User: Which surface of the target, a DUF1579 domain-containing protein from Myxococcota, does this nanobody cover?

Target: MARLIDIASAPTTPFEPTNHHTRLVALAGLWEGQTTTWLDPNAPAEESRIEMRVESVLGGRFLRIQYASVIIGKPHAGEMLVAYEKDEQRYSLAWIDSFHTGSALMLSTGTRAPSVDGAISVLGSYAAGDQRWGWRTVIHPHPERLVIEAVNIAPDGTEYPALKTQLARV

Starting nanobody: EVKLVESGGGLVQPGGSLRLSCAASGSIAPLSDTGWYRQTPGKQRDLVADISSDGSTYYGDSVKGRFTISRDNTKNTVYLQMNSLKPEDTAVYYCYGHYGSKFYYWGQGTQVTVSS

Co-folded model of the target and the binder:
């Protein structure tokens, strides 16, 4: 019988993790919590419940984050793939989301980060008409409480809170 | 500065129809996602209908089969045809949309009252 391929358990060649990979793997598990969404800088934020599945994949090379929630009364889902790039000594994150990115894939990268202290901060961008906006994602890893934030950055550099997701283990 | 202006609200008897319009002023780009929500005093907003730039539609369960959303990208205008209206459809109807940034814009609302 042919098996379905699951990259969380598929055999790969050995991978020698750094401390950065180890702290990402420590986040694996099931999470639930709340997302605060600022869709309008001049209006109150929206609150929604979120469920999140976090998996170590490809022998611990990446962290896969899958989630489902509701925004503006519509169900939505998304996925983030988080990396620590050994040769560049930096984090990167690929993001897809049925509401926030639509049909786009957003790639965000961090600055050089040789130590495992502090938050994971990565910067991406997106086209908005003929302008380009920034989008910063900040992950605050903690074994019992995971916080993921996003900041929307106007072309002139003005920063607006966009998302804050606060999670506890299921 | 982008503003959304709703029109077409009013008083109607149960079983009646209304057509709402929402025009974007100051916008030079087509709306990406646009739609309508409604609010009854003391309650959270309730999604009525949404239409994406490719024409895909989404309706709230309470209005499926009775309401139809459409858009005219050349006029940056979205329409809501509301048929078979019920007293529970009484609310302020707000249009919303966005223009590529991840921020949304809301109109000031138009009152729909369904009463005998």
């Amino acid at each position: 019988m042919a098996r379905l391929i699951d990259i969380a358990s598929a055999p790969t060649t050995p991978f020698e993790p750094t401390n950065h990979h180890t702290r990402l793997v420590a986040l694996a598990g099931l999470w639930e919590g709340q997302t605060t969404t600022w869709l309008d800088p001049n209006a109150p934020a929206e609150e929604s419940r979120i469920e999140m599945r976090v998996e170590s994949v490809l022998g611990g090379r990446f962290l896969r984050i899958q989630y489902a929630s509701v925004i503006i009364g519509k169900p939505h889902a998304g996925e983030m793939l988080v990396a620590y790039e050994k040769d560049e000594q930096r984090y990167s994150l690929a993001w897809i989301d049925s509401f926030h990115t639509g049909s786009a894939l957003m790639l965000s990268t961090g600055t050089r980060a040789p130590s495992v202290d502090g938050a994971i901060s990565v910067l991406g961008s997106y086209a908005a008409g003929d302008q380009r906006w920034g989008w910063r994602t900040v992950i605050h890893p903690h074994p019992e409480r995971l916080v993921i934030e996003a900041v929307n950055i106007a072309p002139d550099g003005t920063e607006y809170p966009a998302l804050k997701t606060q999670l506890a283990r299921v | 500065e982008v503003k959304l202006v709703e029109s077409g609200g009013g008083l109607v008897q149960p079983g009646g129809s209304l057509r709402l319009s929402c025009a974007a002023s100051g916008s030079i780009a087509p709306l990406s996602d646009t739609g309508w929500y409604r609010q009854t005093p003391g309650k959270q907003r309730d999604l009525v209908a949404d239409i994406s730039s490719d024409g895909s539609t989404y309706y709230g369960d309470s209005v499926k089969g009775r309401f139809t959303i459409s858009r005219d990208n050349t006029k940056n205008t979205v329409y809501l045809q509301m048929n078979s209206l019920k007293p529970e459809d009484t609310a302020v109807y707000y249009c919303y949309g966005h223009y590529g940034s991840k921020f949304y814009y809301w109109g000031q609302g138009t009152q729909v009252t369904v009463s005998s």

Expert: It covers several loops and neighbouring strands. CDR3 lies against a largely aromatic patch that includes target Leu39, Phe99, His100, Tyr126, Trp133 and Trp135. CDR2 meets target Lys74 and Pro75, and the framework reaches target Asp40 and Glu46. Numbering is sequential along each chain, not by an antibody scheme. None of these binders has been made or assayed; all structures and binding effects are computed.

User: What do Ser101Glu and Phe103Gln do in CDR3?

Expert: Both original residues touch target Trp133, and Phe103 also meets target Pro41, Asn152 and Tyr160. The pair is predicted to impair binding. No reliable pose emerges to show why.

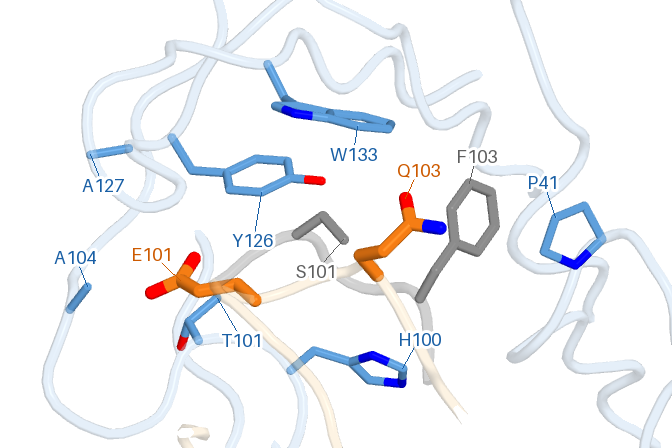
Ser101Glu and Phe103Gln near target Pro41, Tyr126 and Trp133, with old side chains gray, new ones orange and target residues blue. Dashes in these pictures mark polar contacts in a single prediction; a bond that most other predictions lack is treated as absent in the text.

User: What about Lys102Gly, Phe103Glu and Tyr104Phe?

Expert: Binder Lys102 lies against target His100, Tyr126 and Trp135, Phe103 against target Trp133, and Tyr104 against target Leu39 and Phe99. The variant is predicted to be neutral and is not kept. In a shifted pose, Gly102 makes little contact, Glu103 hydrogen-bonds to target Trp133, and Phe104 adds target Ile72. Gains may offset losses.

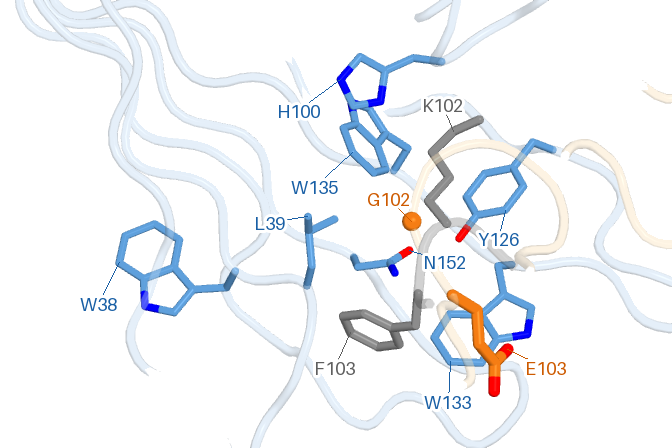
Phe103Glu and Lys102Gly beside target His100, Tyr126 and Trp133.

User: And Lys102Leu with Tyr104Asn?

Expert: The lysine hydrogen-bonds to the backbone of target His100, and the tyrosine pairs its backbone with that of target Leu39. Predicted affinity is essentially unchanged, so the starting design stays. The new pose is too uncertain to explain this tolerance.

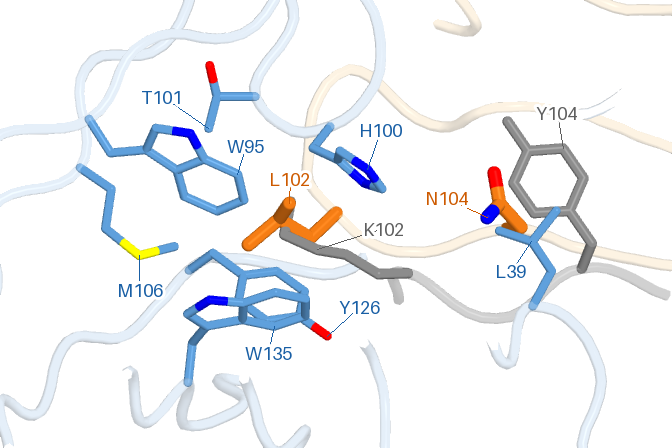
Lys102Leu and Tyr104Asn with target Leu39, His100 and Trp135.

User: What happens with Asp33Lys in CDR1, plus Asp50Leu and Tyr58Lys in CDR2?

Expert: Binder Asp33 has no steady contact, Asp50 forms a salt bridge with target Lys74, and Tyr58 rests on target Lys74 and Pro75. The predicted effect is negative. There is no dependable pose, but removing two acids and adding two lysines plausibly disfavors approach to a target lysine.

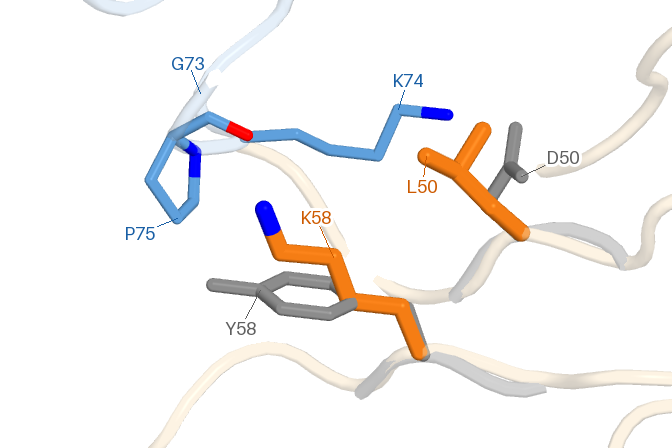
Tyr58Lys and Asp50Leu near target Gly73, Lys74 and Pro75.

User: How do Tyr96Val, Tyr99Gly and Lys102Gly fare?

Expert: In CDR3, Tyr96 contacts target Ile72, Tyr99 grazes target Ala128 and Gly129, and Lys102 sits against the aromatic patch. Predicted affinity decreases. All three side chains shrink, which may cost packing, though the variant cannot be placed with confidence.

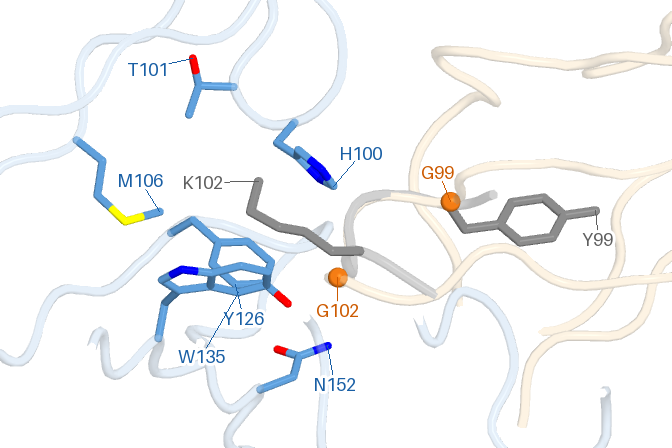
Lys102Gly and Tyr99Gly with target His100, Tyr126 and Trp135.

User: What about Tyr99Pro with Tyr104Ala?

Expert: Binder Tyr99 only brushes the target, whereas Tyr104 covers target Leu39 and Phe99. This variant is predicted to be deleterious. Its pose is unresolved; proline might restrict the loop, and alanine might leave hydrophobic surface uncovered.

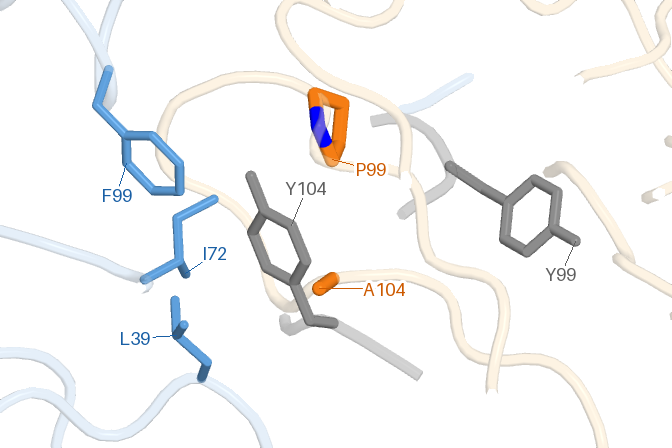
Tyr104Ala and Tyr99Pro with target Leu39, Ile72 and Phe99.

User: And Asp50Ser, Tyr99Phe and Phe103His?

Expert: Binder Asp50 pairs with target Lys74, Tyr99 skims target Ala128, and Phe103 lies against target Pro41 and Trp133. The combination is predicted to impair binding. Losing a charge pair or hydrophobic packing could be responsible, but no trustworthy pose confirms either.

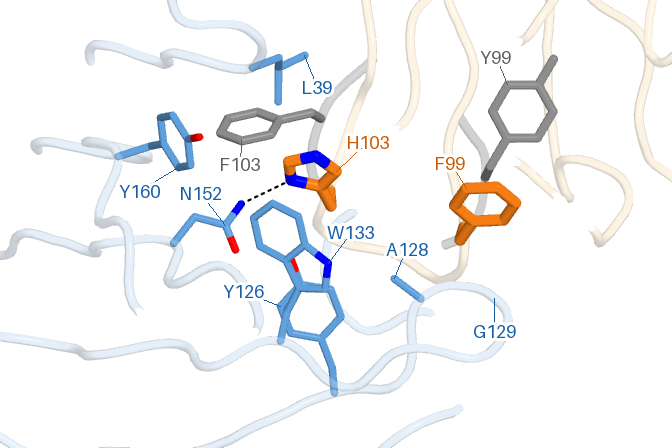
Phe103His and Tyr99Phe near target Ala128, Trp133 and Tyr160.

User: What does Ser101Met do alone?

Expert: The serine contacts only target Trp133. The mutation is predicted to improve binding, and this becomes the best design so far. Met101 reaches target Trp95, His100, Thr101, Met106, Tyr126 and Trp135, and its backbone hydrogen-bonds to target Asn152. Binder Lys102 gives up its contacts with target His100 and Trp135. A flexible, nonpolar side chain probably suits this aromatic pocket better than the lysine did.

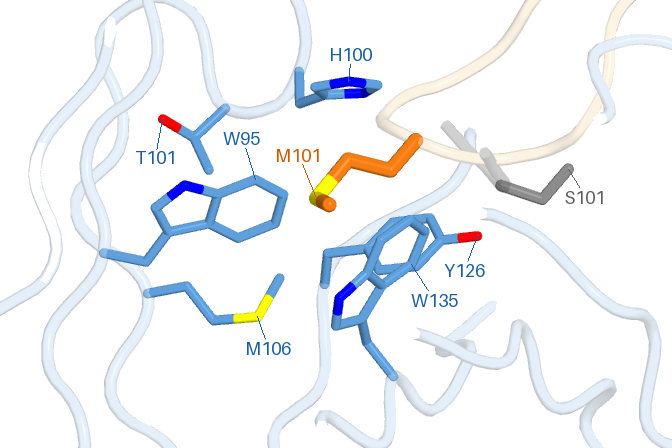
Ser101Met among target Trp95, His100, Met106, Tyr126 and Trp135.

User: With Met101 in place, what about Lys102Met?

Expert: The lysine now leans on target Ala128 and Trp133, with a backbone hydrogen bond to target Tyr126. Predicted affinity decreases, so lysine stays. Met102 contacts only target Asn152, and binder Met101 loses its hydrogen bond to that residue. The second methionine may unsettle the loop without finding a pocket of its own.

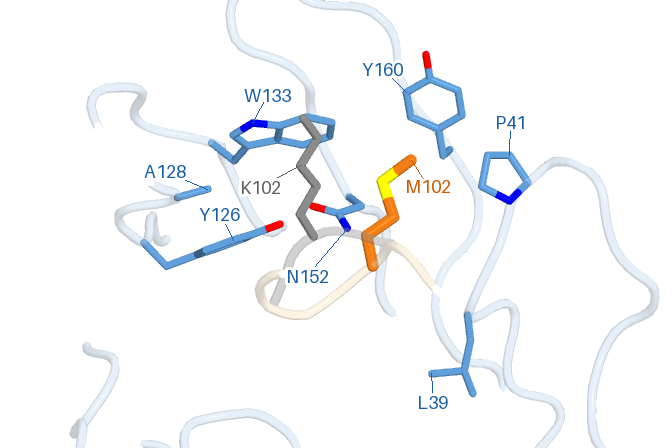
Lys102Met beside target Tyr126, Ala128, Trp133 and Asn152.

User: And Phe103Gln as a single mutation?

Expert: The ring touches target Pro41, Trp133 and Tyr160. Replacing it is predicted to be deleterious. No reliable pose is available, but in this arrangement of the loop, glutamine may fail to replace the ring's packing.

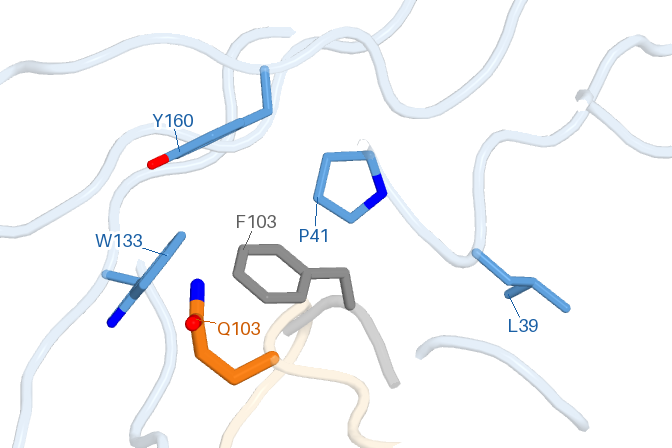
Phe103Gln near target Pro41, Trp133 and Tyr160.

User: What about Lys102Phe, Phe103Gln and Tyr104Phe together?

Expert: Binder Lys102 and Phe103 both contact target Trp133, while Tyr104 meets target Leu39, Ile72 and Phe99. Predicted affinity increases greatly, and all three mutations join Met101 in the best design so far.

The pose shifts. Phe102 nestles against target Thr37, His100, Trp135, Asn152, Ala162 and Leu163. Gln103 hydrogen-bonds to target Tyr126, and Phe104 covers target Leu39 and Phe99. In the framework, Tyr37 gains a hydrogen bond to target Glu46, and Gln44 one to the backbone of target Glu47. No single mutation can take the credit. Since Phe103Gln alone is unfavorable, the glutamine's value probably depends on its neighbours and the shifted pose.

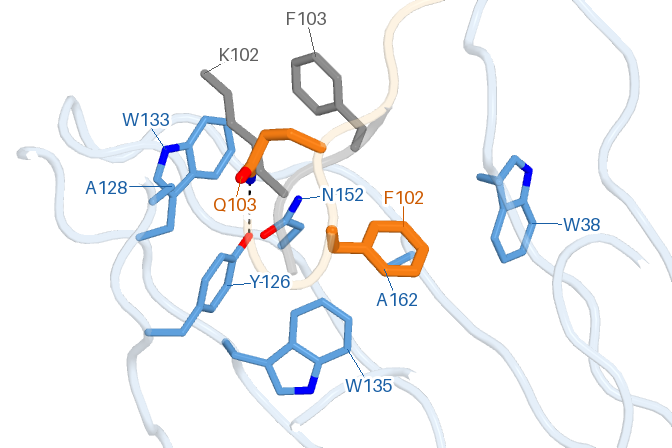
Lys102Phe and Phe103Gln among target Tyr126, Trp133, Trp135 and Asn152.

User: From there, what do Tyr58Phe, His98Tyr and Phe102Gly do?

Expert: Binder Tyr58 rests on target Lys74 and Pro75, His98 on target Phe99, and Phe102 in the pocket by target Trp135. The predicted effect is strongly negative. Phe58 keeps its contacts and Tyr98 adds target Ile72 and Lys74, but Gly102 hardly reaches the target. Losing the ring at 102 is the likeliest cause, though it is not isolated.

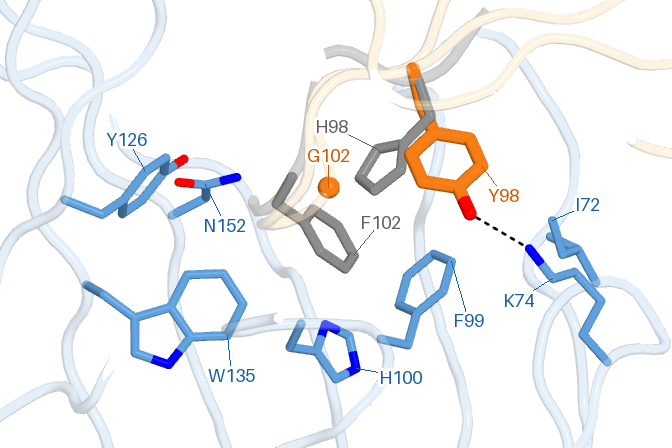
Phe102Gly and His98Tyr with target Lys74, Phe99, His100 and Trp135.

User: What about Tyr58Trp?

Expert: The tyrosine lies along target Lys74 and Pro75. The mutation is predicted to impair binding. Tryptophan merely grazes target Gly73, and binder Tyr37 loses its hydrogen bond to target Glu46. The larger ring apparently fits this edge less well.

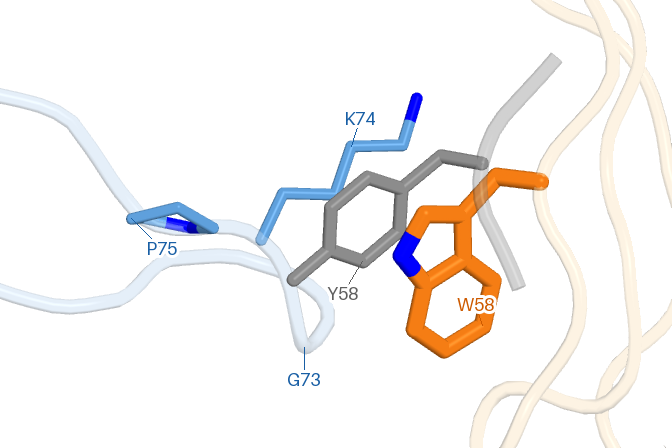
Tyr58Trp beside target Gly73, Lys74 and Pro75.

User: And Gln103Glu with Phe104Ile?

Expert: The glutamine hydrogen-bonds to target Tyr126, and the phenylalanine covers target Leu39 and Phe99. Predicted affinity decreases sharply. Glu103 loses that bond, Ile104 trades target Phe99 for Ile72, and framework contacts with target Glu46 and Glu47 disappear. Either mutation could disturb how the loop sits.

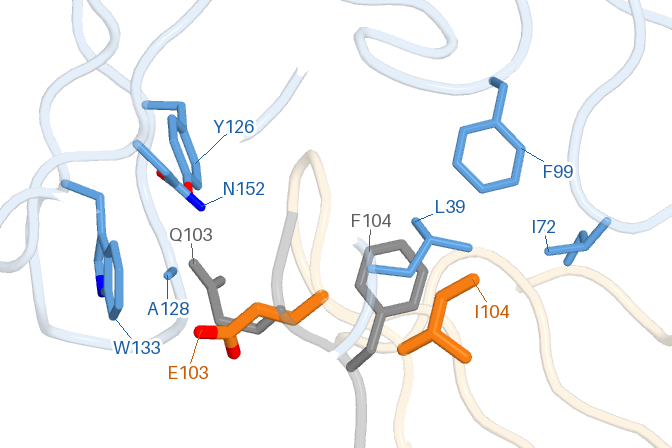
Phe104Ile and Gln103Glu near target Leu39, Phe99, Tyr126 and Trp133.

User: How do His98Tyr and Met101Ser fare?

Expert: Binder His98 touches target Phe99, and Met101 occupies the pocket lined by target Trp95, Met106 and Tyr126. The pair is predicted to be highly deleterious. The pose is uncertain, but the result fits the earlier preference for methionine over serine. Tyr98 may also contribute.

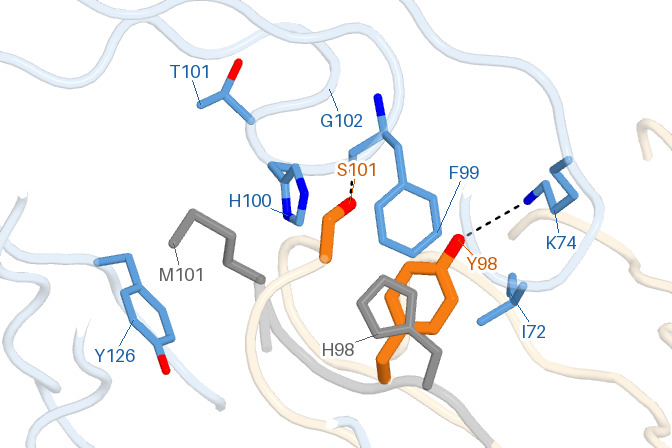
Met101Ser and His98Tyr with target Phe99, His100 and Tyr126.

User: What does Phe104His do?

Expert: The phenyl ring sits against target Leu39 and Phe99. The mutation is predicted to impair binding severely. Histidine touches the same residues, so those contacts alone do not explain it. Its polarity may suit them poorly, and the change seems to spread: binder Phe102 loses target Thr37 and Leu163, and binder Tyr37 loses its bond to target Glu46.

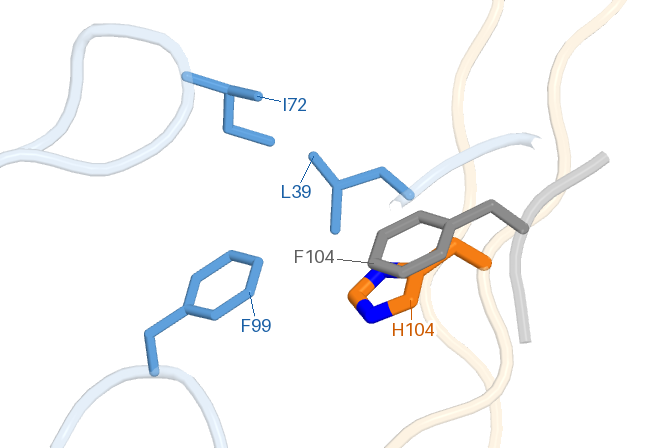
Phe104His beside target Leu39, Ile72 and Phe99.

User: And Tyr96Phe with Phe104Leu?

Expert: Binder Tyr96 contacts target Ile72, and Phe104 contacts target Leu39 and Phe99. The predicted effect is large and negative. Leu104 reaches all three, but Phe96 has no steady contact, and hydrogen bonds to target Glu46 and Gly129 are lost. A flat ring at 104 may position this loop better than a branched chain, although the two mutations cannot be separated.

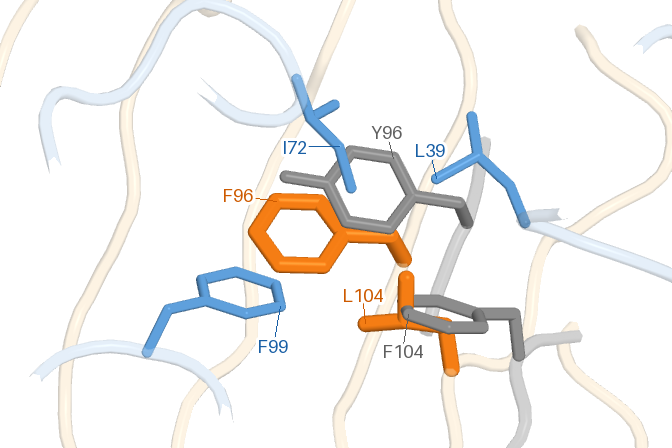
Phe104Leu and Tyr96Phe near target Leu39, Ile72 and Phe99.

User: What about Tyr96Leu with His98Arg?

Expert: The tyrosine leans on target Ile72 and the histidine on target Phe99. The pair is predicted to be beneficial and is kept. Leu96 makes only glancing contact, while Arg98 hydrogen-bonds to the backbone of target Phe99 and His100. Arginine's reach and hydrogen-bond donors may outweigh the loss of binder Asp33's salt bridge to target Lys74, Arg45's to target Asp40, and Tyr37's hydrogen bond to target Glu46. Neither mutation is assessed alone.

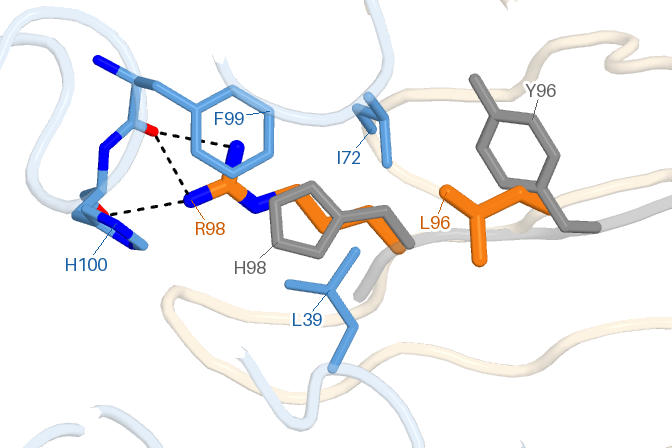
His98Arg and Tyr96Leu with target Leu39, Ile72, Phe99 and His100.

User: Which design is best overall?

Expert: The one carrying Tyr96Leu, His98Arg, Ser101Met, Lys102Phe, Phe103Gln and Tyr104Phe, all in CDR3. Its predicted binding is far better than the starting nanobody's, and its interface is modelled with confidence.

Final nanobody: EVKLVESGGGLVQPGGSLRLSCAASGSIAPLSDTGWYRQTPGKQRDLVADISSDGSTYYGDSVKGRFTISRDNTKNTVYLQMNSLKPEDTAVYYCLGRYGMFQFYWGQGTQVTVSS

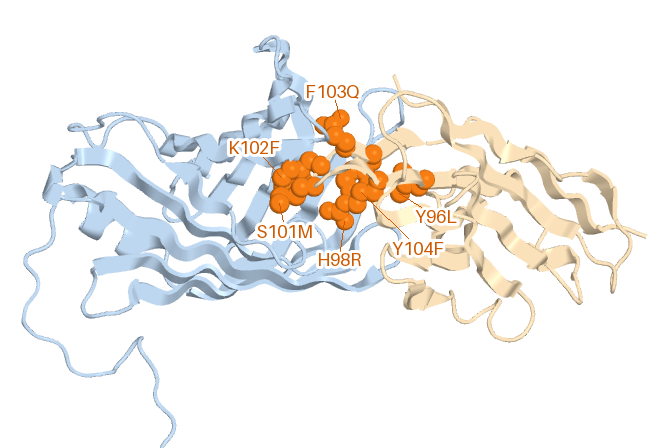
The whole final complex, with the target pale blue, the binder pale orange and side chains that differ from the start as orange spheres.

User: What does this target want from a binder?

Expert: The predictions favor large, nonpolar side chains at binder positions 101 and 102, facing the aromatic pocket. In the final model, Phe102 meets target Trp95, His100, Met106, Tyr126 and Trp135, while Met101 lies against target Thr101 and Tyr126. Alongside them, the predictions favor Phe104 over target Leu39 and Phe99, an uncharged Gln103 bonding to target Tyr126, and Arg98, introduced together with Leu96, reaching the target's backbone. In CDR2, they favor keeping the acidic Asp50 and the ring of Tyr58 against target Lys74.

Once the loop is arranged this way, the predictions disfavor variants with tiny residues at binder 101 or 102, or with histidine or branched side chains at 104. They also disfavor tryptophan at 58 and a more positive surface facing target Lys74. Binder positions 101 to 104 are best varied together, since a mutation predicted to impair binding alone can belong to a strongly favored combination.